The target is a DUF4276 family protein from Methylobacterium: MSWLVVGLFSEGPTDRRFLPRIVYRTLLGIVQAEAARAVELQEDIVAYIEKPNAERAELVCRDRESVDLFVIHADASRSLVDQIEARLIGQVRASARAACAMTEARIVPLIPVRETEAWMLADPDAVARVFGFSAWPERVAVSWYPERAETVEDPKRTLTEAVRALFGGRKARRVPGPEGLFDQIAEEIDLRRLARLPSYQQFEADLRSGLGALGILRRAP

The starting binder is a nanobody, numbered sequentially along its chain: QVQLQESGGGTVQPGGSLKLSCSAAPESASSIVQQGWFRQAPGQEREFVAGILWSPEPTYYADSVKGRFTISRDNAMNAVYLQMNSVKAEDTAVYYCAAKLAGGGNGLGFGITYWGQGTQVTVSS

Modelled complex:
């Protein structure tokens, strides 16, 4: 039986309230479906908050015997390919490999397009439930395509306007800002709806590669 | 093979206190990078209770035990303790020590998890 511990490099309130729960739930789903042996997945995510990129390889090397997977969050501007953020994570992988022979697959990119809020837009019903509705009301138009949430130019603004629209588009002054409820949104999101997004699909694939490097996953028959 | 030895289990009244110990042989103790406690009640899945990491950071607790249980280590005794205060009936379980050791002792891999045989804690009036 393996005791698995996951670390997360993050910035800002969105990262700290939303991403740890998504990382845990995603890993748990993969482990339950695909693990070759019993796994105790630690629910507490080891937090690496506001660490400069130049320090990340050193922290990975320091903790590599306790922390099994290191998730590094970065927001992509338009695409996952040729992004500065993806290159910066690649630099951490290369530096950790050089410094402590770290297996690169144990460093897992998490790169939503534009903003983490794009992932929340994949499930408007979950957002509505967190704000006290049973589902997204039919009379309120969803102004984006949830299955293509990553085409939204300004996901943060779109999310804020969507919440305002739930309350009639008038003053939602007594409704907490969506950031205060991001941990609840992370709990409510249907991961199958996230799995329609290319950046989440890539995150899942990279998690599987990391688990494979740890010898955790079954080989397909 | 790494052997972890739990001790301190027994019967305690609700609201009482109990202290569990977990030790490893000296040759294994030098390689430990993480230790913790898990528990399993009859008919339940094993659940995390408390953990301590050598690096990067301190202690973790399950929500159900926060403020009541304290994990600590004694480097001189090569031991990790679970101080259980204000115990409740729902704390009745077999308590397992877990340790993660540096991968194969060479320090170039990931940690390998070892488990103790367990010690019974029973909370009853």
């Amino acid at each position: 039986m393996s005791w698995l511990v996951v670390g997360l490099f993050s910035e800002g309130p969105t990262d700290r309230r939303f991403l740890p729960r998504i990382v845990y739930r995603t890993l748990l789903g993969i482990v339950q479906a695909e693990a070759a042996r019993a796994v105790e997945l630690q629910e507490d995510i080891v937090a690496y908050i506001e660490k400069p990129n130049a320090e990340r390889a050193e922290l990975v090397c320091r903790d590599r015997e306790s922390v099994d997977l290191f998730v590094i969050h970065a927001d992509a501007s338009r695409s996952l390919v040729d992004q500065i953020e993806a290159r910066l994570i690649g630099q951490v992988r290369a530096s950790a490999r050089a410094a402590c022979a770290m297996t690169e697959a144990r460093i897992v990119p998490l790169i939503p397009v534009r903003e983490t809020e794009a992932w929340m837009l994949a499930d408007p019903d979950a957002v509505a439930r967190v704000f006290g509705f049973s589902a997204w009301p039919e009379r309120v138009a969803v102004s984006w395509y949830p299955e293509r949430a990553e085409t939204v130019e300004d996901p943060k603004r779109t999310l804020t306007e969507a919440v305002r629209a739930l309350f009639g588009g008038r003053k939602a002054r007594r409704v907490p800002g969506p950031e205060g409820l991001f941990d609840q949104i992370a709990e409510e999101i249907d991961l199958r709806r996230l799995a329609r997004l290319p950046s989440y699909q890539q995150f899942e694939a990279d998690l599987r590669s990391g688990l494979g490097a740890l010898g955790i996953l079954r080989r397909a028959p | 093979q790494v052997q972890l030895q739990e001790s301190g289990g027994g019967t305690v009244q609700p609201g009482g206190s109990l202290k569990l110990s977990c030790s490893a042989a000296p040759e294994s103790a030098s390689s430990i990078v993480q230790q913790g406690w898990f528990r399993q009640a009859p008919g339940q899945e094993r659940e995390f209770v408390a953990g301590i990491l050598w690096s990067p950071e301190p202690t973790y607790y399950a929500d159900s035990v926060k403020g009541r249980f304290t994990i600590s280590r004694d480097n001189a005794m090569n031991a990790v303790y679970l101080q259980m205060n204000s115990v409740k009936a729902e704390d009745t379980a077999v308590y397992y020590c877990a340790a993660k050791l540096a991968g194969g002792g060479n320090g170039l891999g990931f940690g390998i998890t070892y488990w103790g045989q367990g010690t019974q804690v029973t909370v009853s009036s």

All structures and outcomes here come from computational prediction, not from measurement.

Are L101I and F110P, both in the binder's CDR3, bad news for binding? Leu101 has no stable contact, while Phe110 rests against target Arg106 and Leu214. No, they are predicted to be good news, and this design becomes the baseline. Ile101 also makes no lasting contact, and Pro110 keeps both partners. Proline may stiffen the loop usefully, though the contacts do not explain the gain.

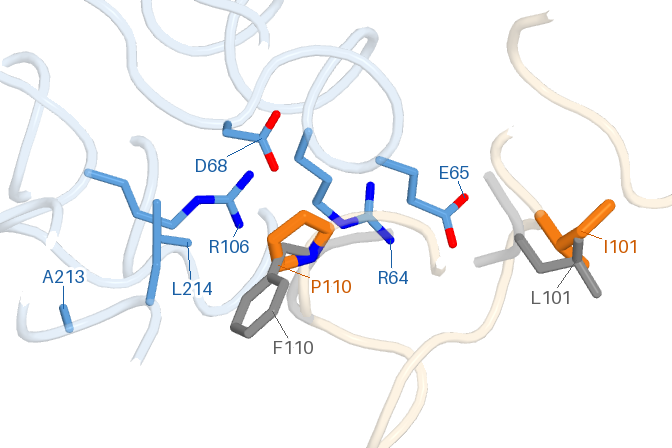
F110P and L101I near target Arg106 and Leu214, with old side chains gray, new ones orange and target residues blue. Each close-up shows one of several predicted models, with close polar atoms joined by dashes; the discussion ignores those that don't recur across predictions.

Do G109W and T113F in CDR3 improve, impair or maintain binding? Gly109 grazes target Arg64, Glu65 and Arg106; Thr113 lies against target Ser2 and Trp3 and hydrogen-bonds to the Trp3 backbone. They likely impair it severely, and the baseline stays. Trp109 reaches a broad patch including target Trp3 and Leu214, but the binder shifts, and Phe113 lacks threonine's hydrogen bond. New contacts apparently need not make up for a disturbed fit.

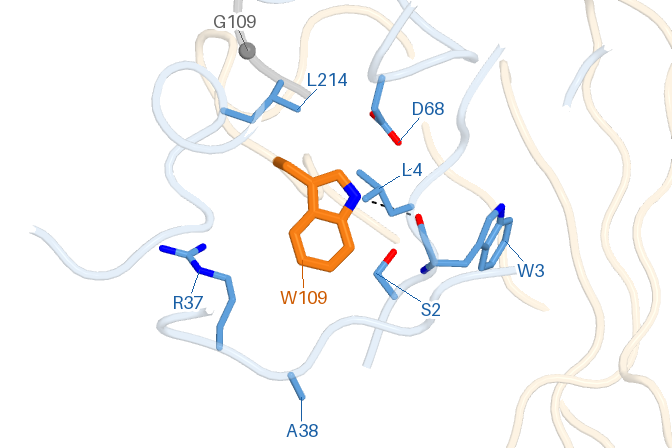
G109W beside target Trp3, Arg37 and Leu214, with the old binder superimposed.

Is the binder expected to bind better with V33A and G36V in CDR1 and A99V in CDR3? Val33 touches target Glu65 and bonds through its backbone to target Ser66, while Gly36 and Ala99 only brush target Trp3. No, far worse, and the design is dropped. No reliable binding arrangement emerges, so there are no contacts to interpret. Branched valines may crowd positions that held tiny residues.

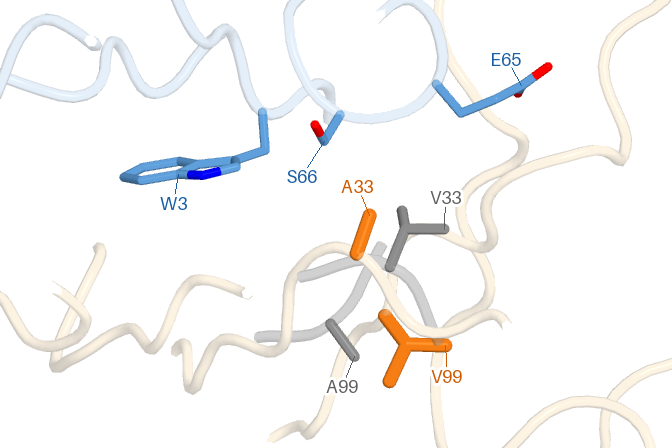
V33A and A99V with target Trp3, Glu65 and Ser66.

Does a design with G36M in CDR1 and G51A and L53S in CDR2 gain or lose affinity? Both glycines skim target Trp3, and Leu53 leans on target Ser66. It loses a great deal of predicted affinity and is set aside. Again the binder cannot be placed with confidence. Both designs enlarge Gly36, hinting that space there is tight, but neither isolates that substitution.

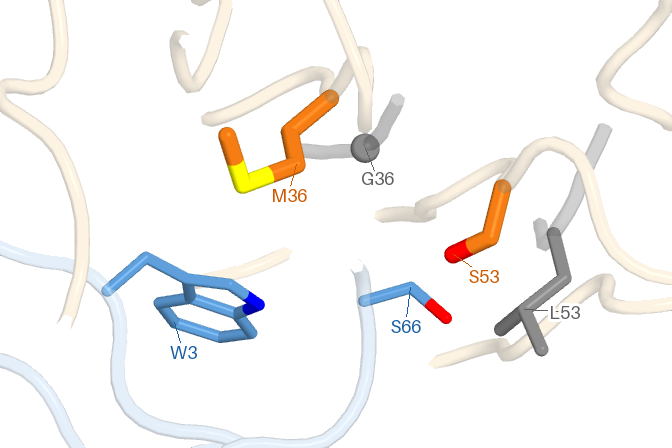
L53S and G36M with target Trp3 and Ser66.

Do Q34N in CDR1 and A102R and G105D in CDR3 weaken or strengthen the binder's grip? Gln34 touches target Trp3 and hydrogen-bonds to target Gln42, Ala102 grazes target Glu65, and Gly105 has no steady partner. They strengthen the predicted grip, and all three join the baseline. The shorter Asn34 keeps Trp3 and now hydrogen-bonds to both the backbone and side chain of target Ser66. Arg102 forms a salt bridge with Glu65, while Asp105 stays free. Better polar pairing with this target loop is the likely reason, though the credit cannot be divided.

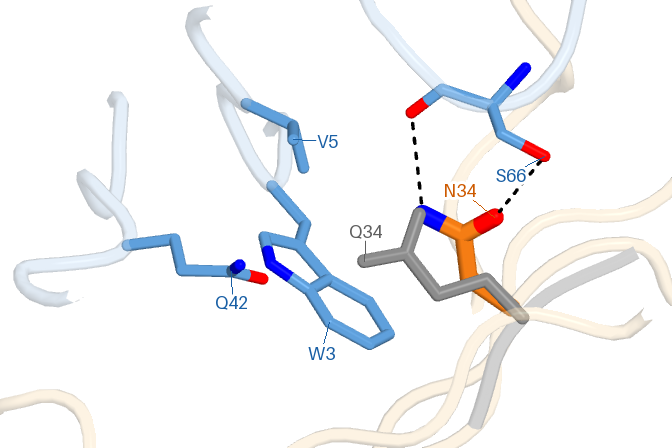
Q34N among target Trp3, Val5, Gln42 and Ser66.

Would N34L, R102T and T113V be bad news for binding? Binder Asn34, Arg102 and Thr113 make polar links to target Ser66, Glu65 and the Trp3 backbone, respectively. Yes, very bad news in the prediction, so the baseline holds. All three replacements still touch the target, and Val113 gains a backbone bond to target Met1, but those polar links vanish. Valine resembles threonine without its hydroxyl, suggesting that shape alone is not enough.

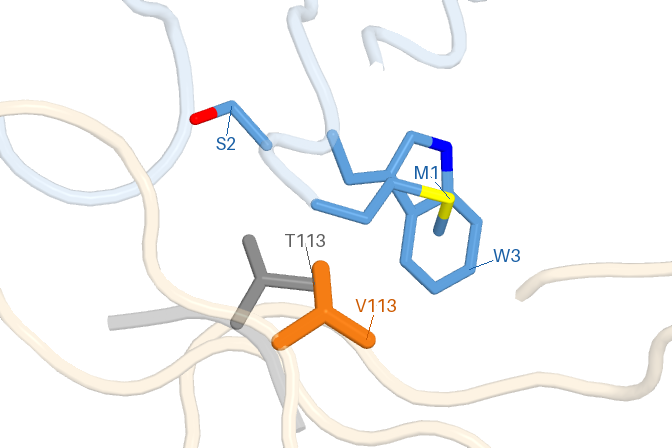
T113V beside target Met1, Ser2 and Trp3.

What should Y60L in CDR2 and G109A in CDR3 do to binding? Tyr60 covers target Gln42, Asp44 and Val46, and Gly109 lightly meets target Arg64, Glu65 and Arg106. They likely impair it greatly and are not kept. Leu60 retains the same partners and Ala109 has no stable one, so the contacts explain little. Leucine may cover the patch less well, or the loop may need glycine's flexibility.

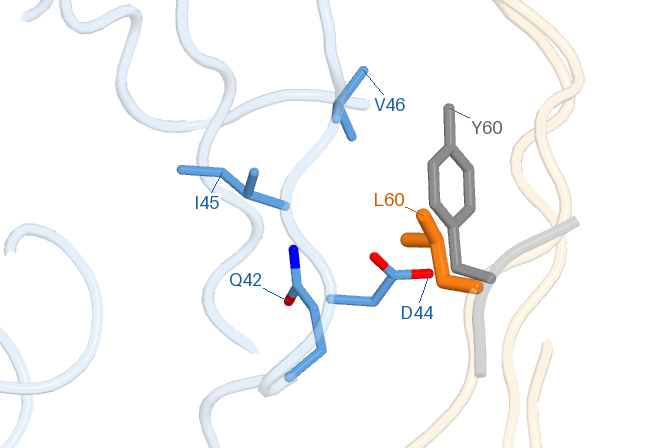
Y60L against target Gln42, Asp44 and Val46.

Does the binder bind better with V33W and Q35E in CDR1 and G103R in CDR3? Val33 contacts target Glu65 and Ser66, Gln35 brushes target Trp3, and Gly103 brushes Glu65. No, it is predicted to bind worse, leaving the baseline in place. Trp33 loses the backbone bond to Ser66, and Glu35 remains peripheral. Arg103 forms salt bridges with target Glu65 and Asp68, but sits near the like-charged target Arg106, and binder Arg102 loses its own bridge. The arginines may be competing.

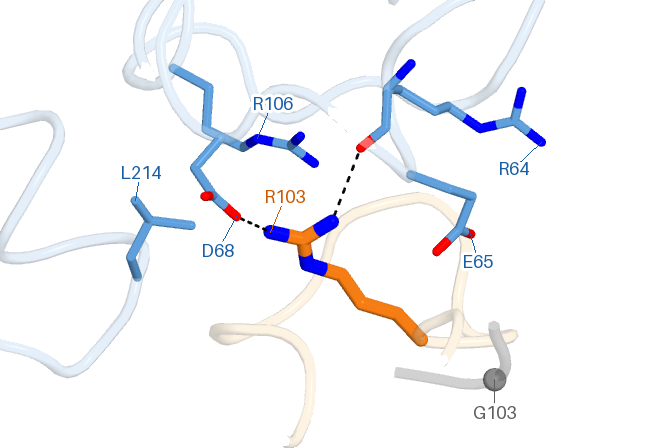
G103R among target Arg64, Glu65, Asp68 and Arg106.

Is affinity gained or lost with V33L, Y60N and T113Y? Binder Val33 meets target Glu65 and Ser66, Tyr60 spans target Gln42, Asp44 and Val46, and Thr113 holds target Ser2 and Trp3. Much is lost in the model, and the design is discarded. Leu33 gives up the Ser66 bond, and Asn60 reaches only Asp44. Tyr113 keeps a bond to the Trp3 backbone and adds one to target Asp68, but binder Lys100 loses its hold on Trp3, perhaps displaced by the ring.

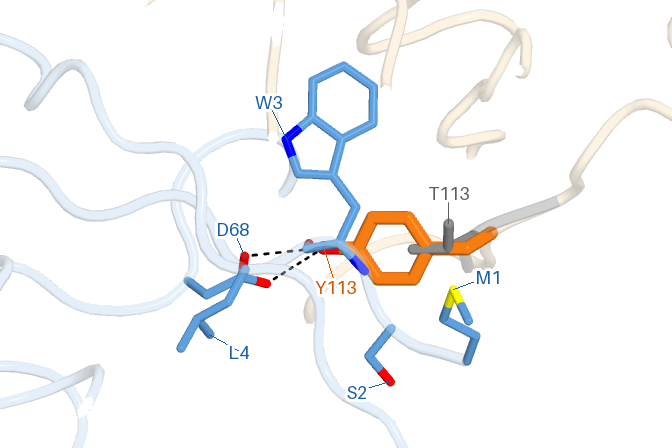
T113Y near target Ser2, Trp3 and Asp68.

Would the grip tighten or loosen with N34P and Q35V in CDR1 and L108W in CDR3? Asn34 engages target Trp3 and Ser66, Gln35 grazes Trp3, and Leu108 skims target Arg64, Cys100, Ala101 and Arg106. It is predicted to loosen sharply, so nothing carries forward. The binder moves, and although Val35 settles against Trp3, neither Pro34 nor Trp108 finds a steady partner. Proline cannot donate hydrogen bonds and may distort CDR1, which would fit the loss of neighboring Val33's contacts too.

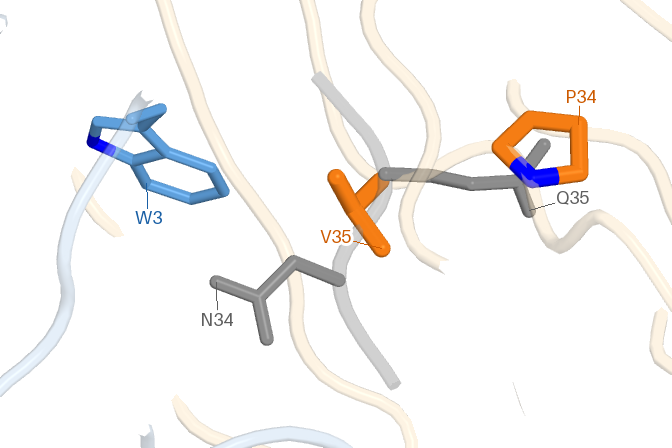
N34P and Q35V near target Trp3, with the old binder superimposed.

Do Y60F in CDR2 and A98L and R102E in CDR3 spell trouble for binding? Tyr60 lies over target Gln42, Asp44 and Val46, Ala98 touches target Trp3, and Arg102 pairs with target Glu65. Yes, serious trouble is predicted, and the baseline stands. Each position keeps its neighbors, but the binder shifts and the salt bridge disappears. Glu102 probably repels Glu65, and Leu98 may crowd Trp3.

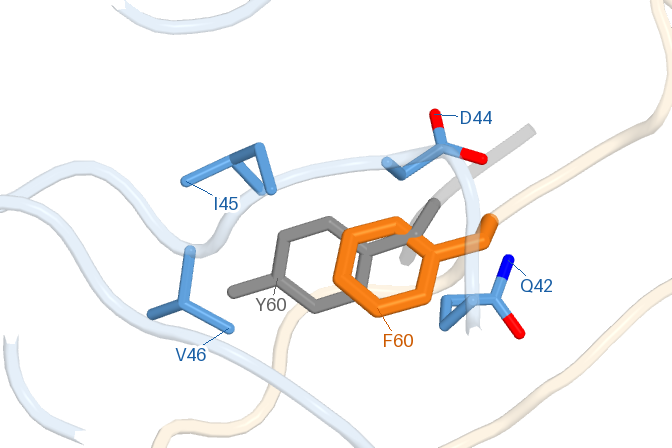
Y60F with target Gln42, Asp44 and Val46.

Will V33K, Q35L and T113I improve, impair or maintain binding? Binder Val33 contacts target Glu65 and Ser66, Gln35 hardly reaches target Trp3, and Thr113 bonds to the Trp3 backbone. They likely impair it badly and are left behind. Lys33 adds a salt bridge to Glu65 and Leu35 stays marginal, while Ile113 trades the Trp3 bond for a backbone bond to target Met1. The binder shifts and its framework Arg46 leaves target Met1 and Glu40, which may outweigh the new charge pair.

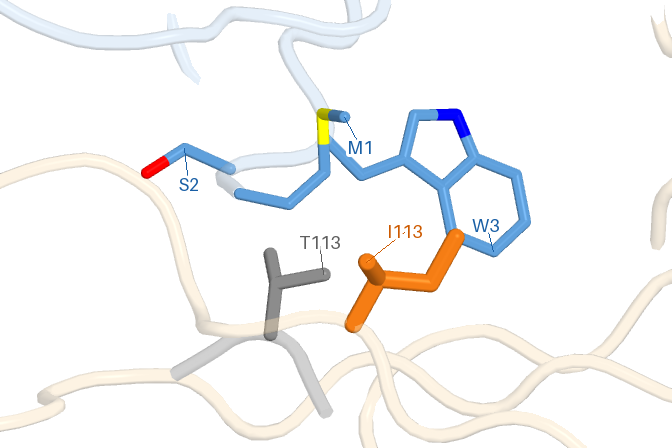
T113I beside target Met1, Ser2 and Trp3.

Is binding better with K100F and R102L in CDR3? Lys100 lies along target Trp3, hydrogen-bonds to its backbone and forms a salt bridge with target Asp68; Arg102 pairs with target Glu65. No, it is predicted to be far worse, and both substitutions are rejected. The model finds no dependable placement for the binder. Hydrophobic side chains presumably cannot replace two positive charges facing an acidic loop.

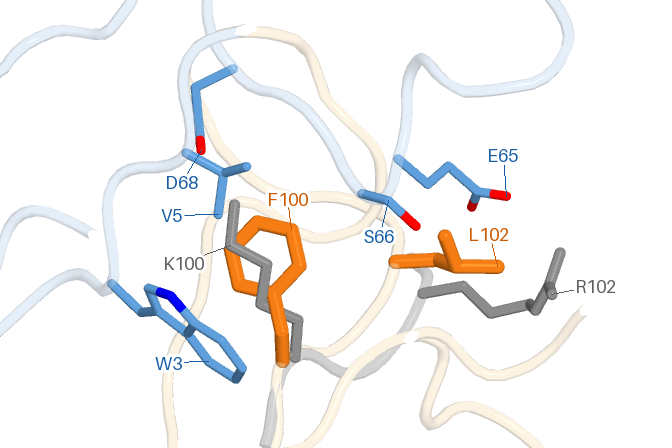
K100F and R102L, overlaid on the baseline's pose, near target Trp3, Glu65 and Asp68.

How does affinity change with N34Y, Y60N and P110N? Binder Asn34 bonds to target Ser66, Tyr60 covers target Gln42, Asp44 and Val46, and Pro110 nestles against target Asp68, Arg106 and Leu214. Predicted affinity falls steeply, so the baseline remains. Tyr34 touches more of the target but bonds to Gln42 instead of Ser66. Asn60 hydrogen-bonds to Asp44 and the target Ile45 backbone, and Asn110 to Asp68, yet they abandon Val46 and Leu214. These exposed hydrogen bonds may be poor payment for lost nonpolar contact.

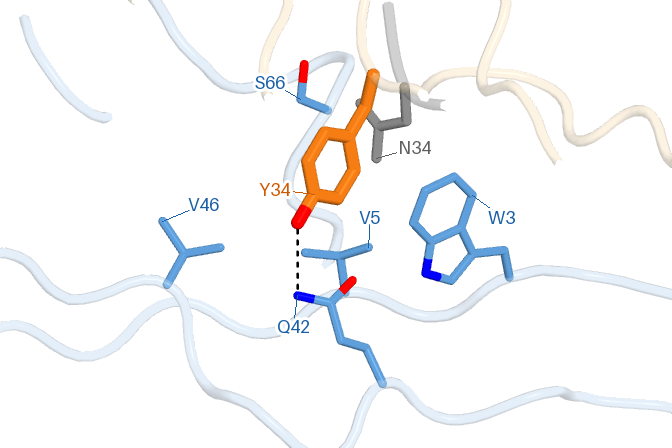
N34Y among target Trp3, Val5, Gln42 and Ser66.

Do L108I and T113L in CDR3 weaken or strengthen the grip? Leu108 only grazes the target near Arg106, while Thr113 touches target Ser2 and bonds to the Trp3 backbone. They weaken it greatly in the prediction and are not adopted. Ile108 just brushes target Leu214. Leu113 contacts target Met1, Ser2 and Trp3 without a hydrogen bond, and binder Gly111 loses its backbone bond to target Glu65. Threonine's small, polar side chain may help seat this stretch of CDR3.

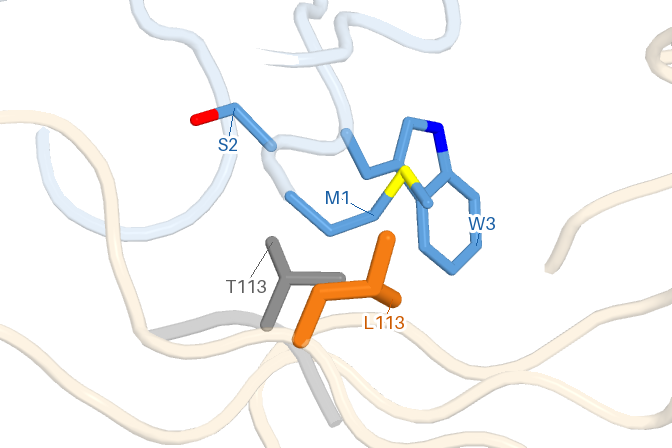
T113L against target Met1, Ser2 and Trp3.

Are G103R and L108E in CDR3 bad news for binding? Gly103 lightly touches target Glu65, and Leu108 skims target Arg64, Cys100, Ala101 and Arg106. No, the predicted news is neither good nor bad, and the baseline is retained. Glu108 merely grazes target Thr103. Arg103 again bridges to target Glu65 and Asp68 close to the positive Arg106, and binder Arg102 again loses its bridge, so the gains and costs seem to cancel.

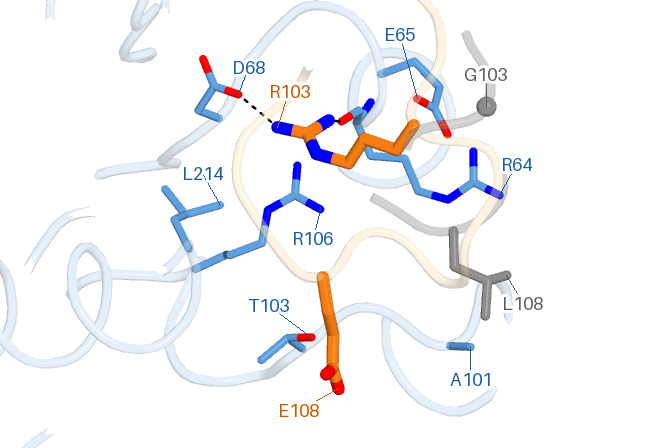
G103R and L108E near target Glu65, Asp68, Thr103 and Arg106.

Do Y60F in CDR2 and G107F and P110T in CDR3 help, harm or preserve binding? Tyr60 spans target Gln42, Asp44 and Val46, Gly107 brushes target Arg64 and Glu65, and Pro110 sits against target Asp68, Arg106 and Leu214. They likely harm it, and the baseline is unchanged. Phe60 loses Gln42, Phe107 finds no stable partner, and Thr110 makes only glancing contacts. Binder Gly111 also loses its bond to Glu65, suggesting a less well seated CDR3.

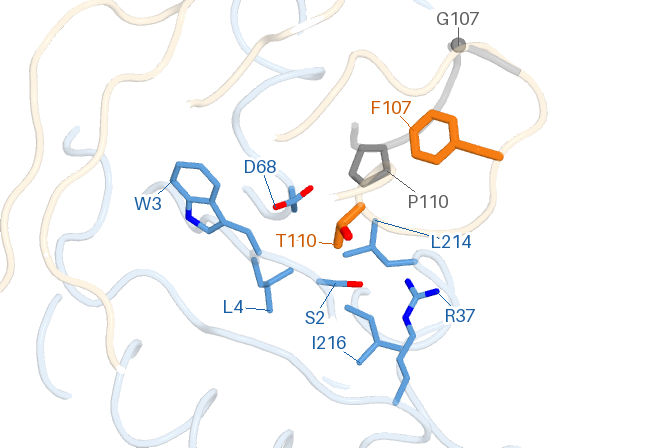
P110T and G107F near target Trp3, Asp68 and Leu214, with the old binder superimposed.

The best design overall carries Q34N, L101I, A102R, G105D and F110P. It has a confidently modelled interface and is predicted to bind far better than the starting nanobody: QVQLQESGGGTVQPGGSLKLSCSAAPESASSIVNQGWFRQAPGQEREFVAGILWSPEPTYYADSVKGRFTISRDNAMNAVYLQMNSVKAEDTAVYYCAAKIRGGDNGLGPGITYWGQGTQVTVSS

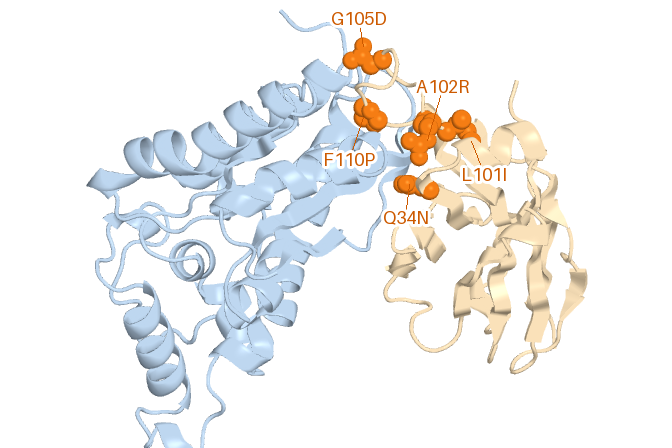
The final complex, with the target pale blue, the binder pale orange and the substituted side chains as orange spheres.

The predictions favor a binder that surrounds target Trp3 and meets the Glu65 to Asp68 loop with well-placed polar groups. That means a short hydrogen-bonding asparagine at binder position 34 for target Ser66, positive Lys100 and Arg102 for target Asp68 and Glu65, and small, polar Thr113 for the Trp3 backbone. Binder Tyr60 covers target Gln42, Asp44 and Val46, compact Pro110 rests on target Arg106 and Leu214, and Val33 and Gly111 supply backbone bonds. Framework Phe38, Arg46, Phe48 and Trp115, never varied here, contact the target's N-terminus and its Glu40 to Glu43 stretch.

Because substitutions always came in groups, advice on any single position is an inference. Still, the predictions argue against enlarging binder Gly36 or Gly109, putting hydrophobic or bulky residues at 113, replacing Asn34 or Tyr60, and removing the positive charges at 100 and 102. An extra arginine at 103 brings no predicted advantage, and additional contacts seem to offer little when they displace existing ones.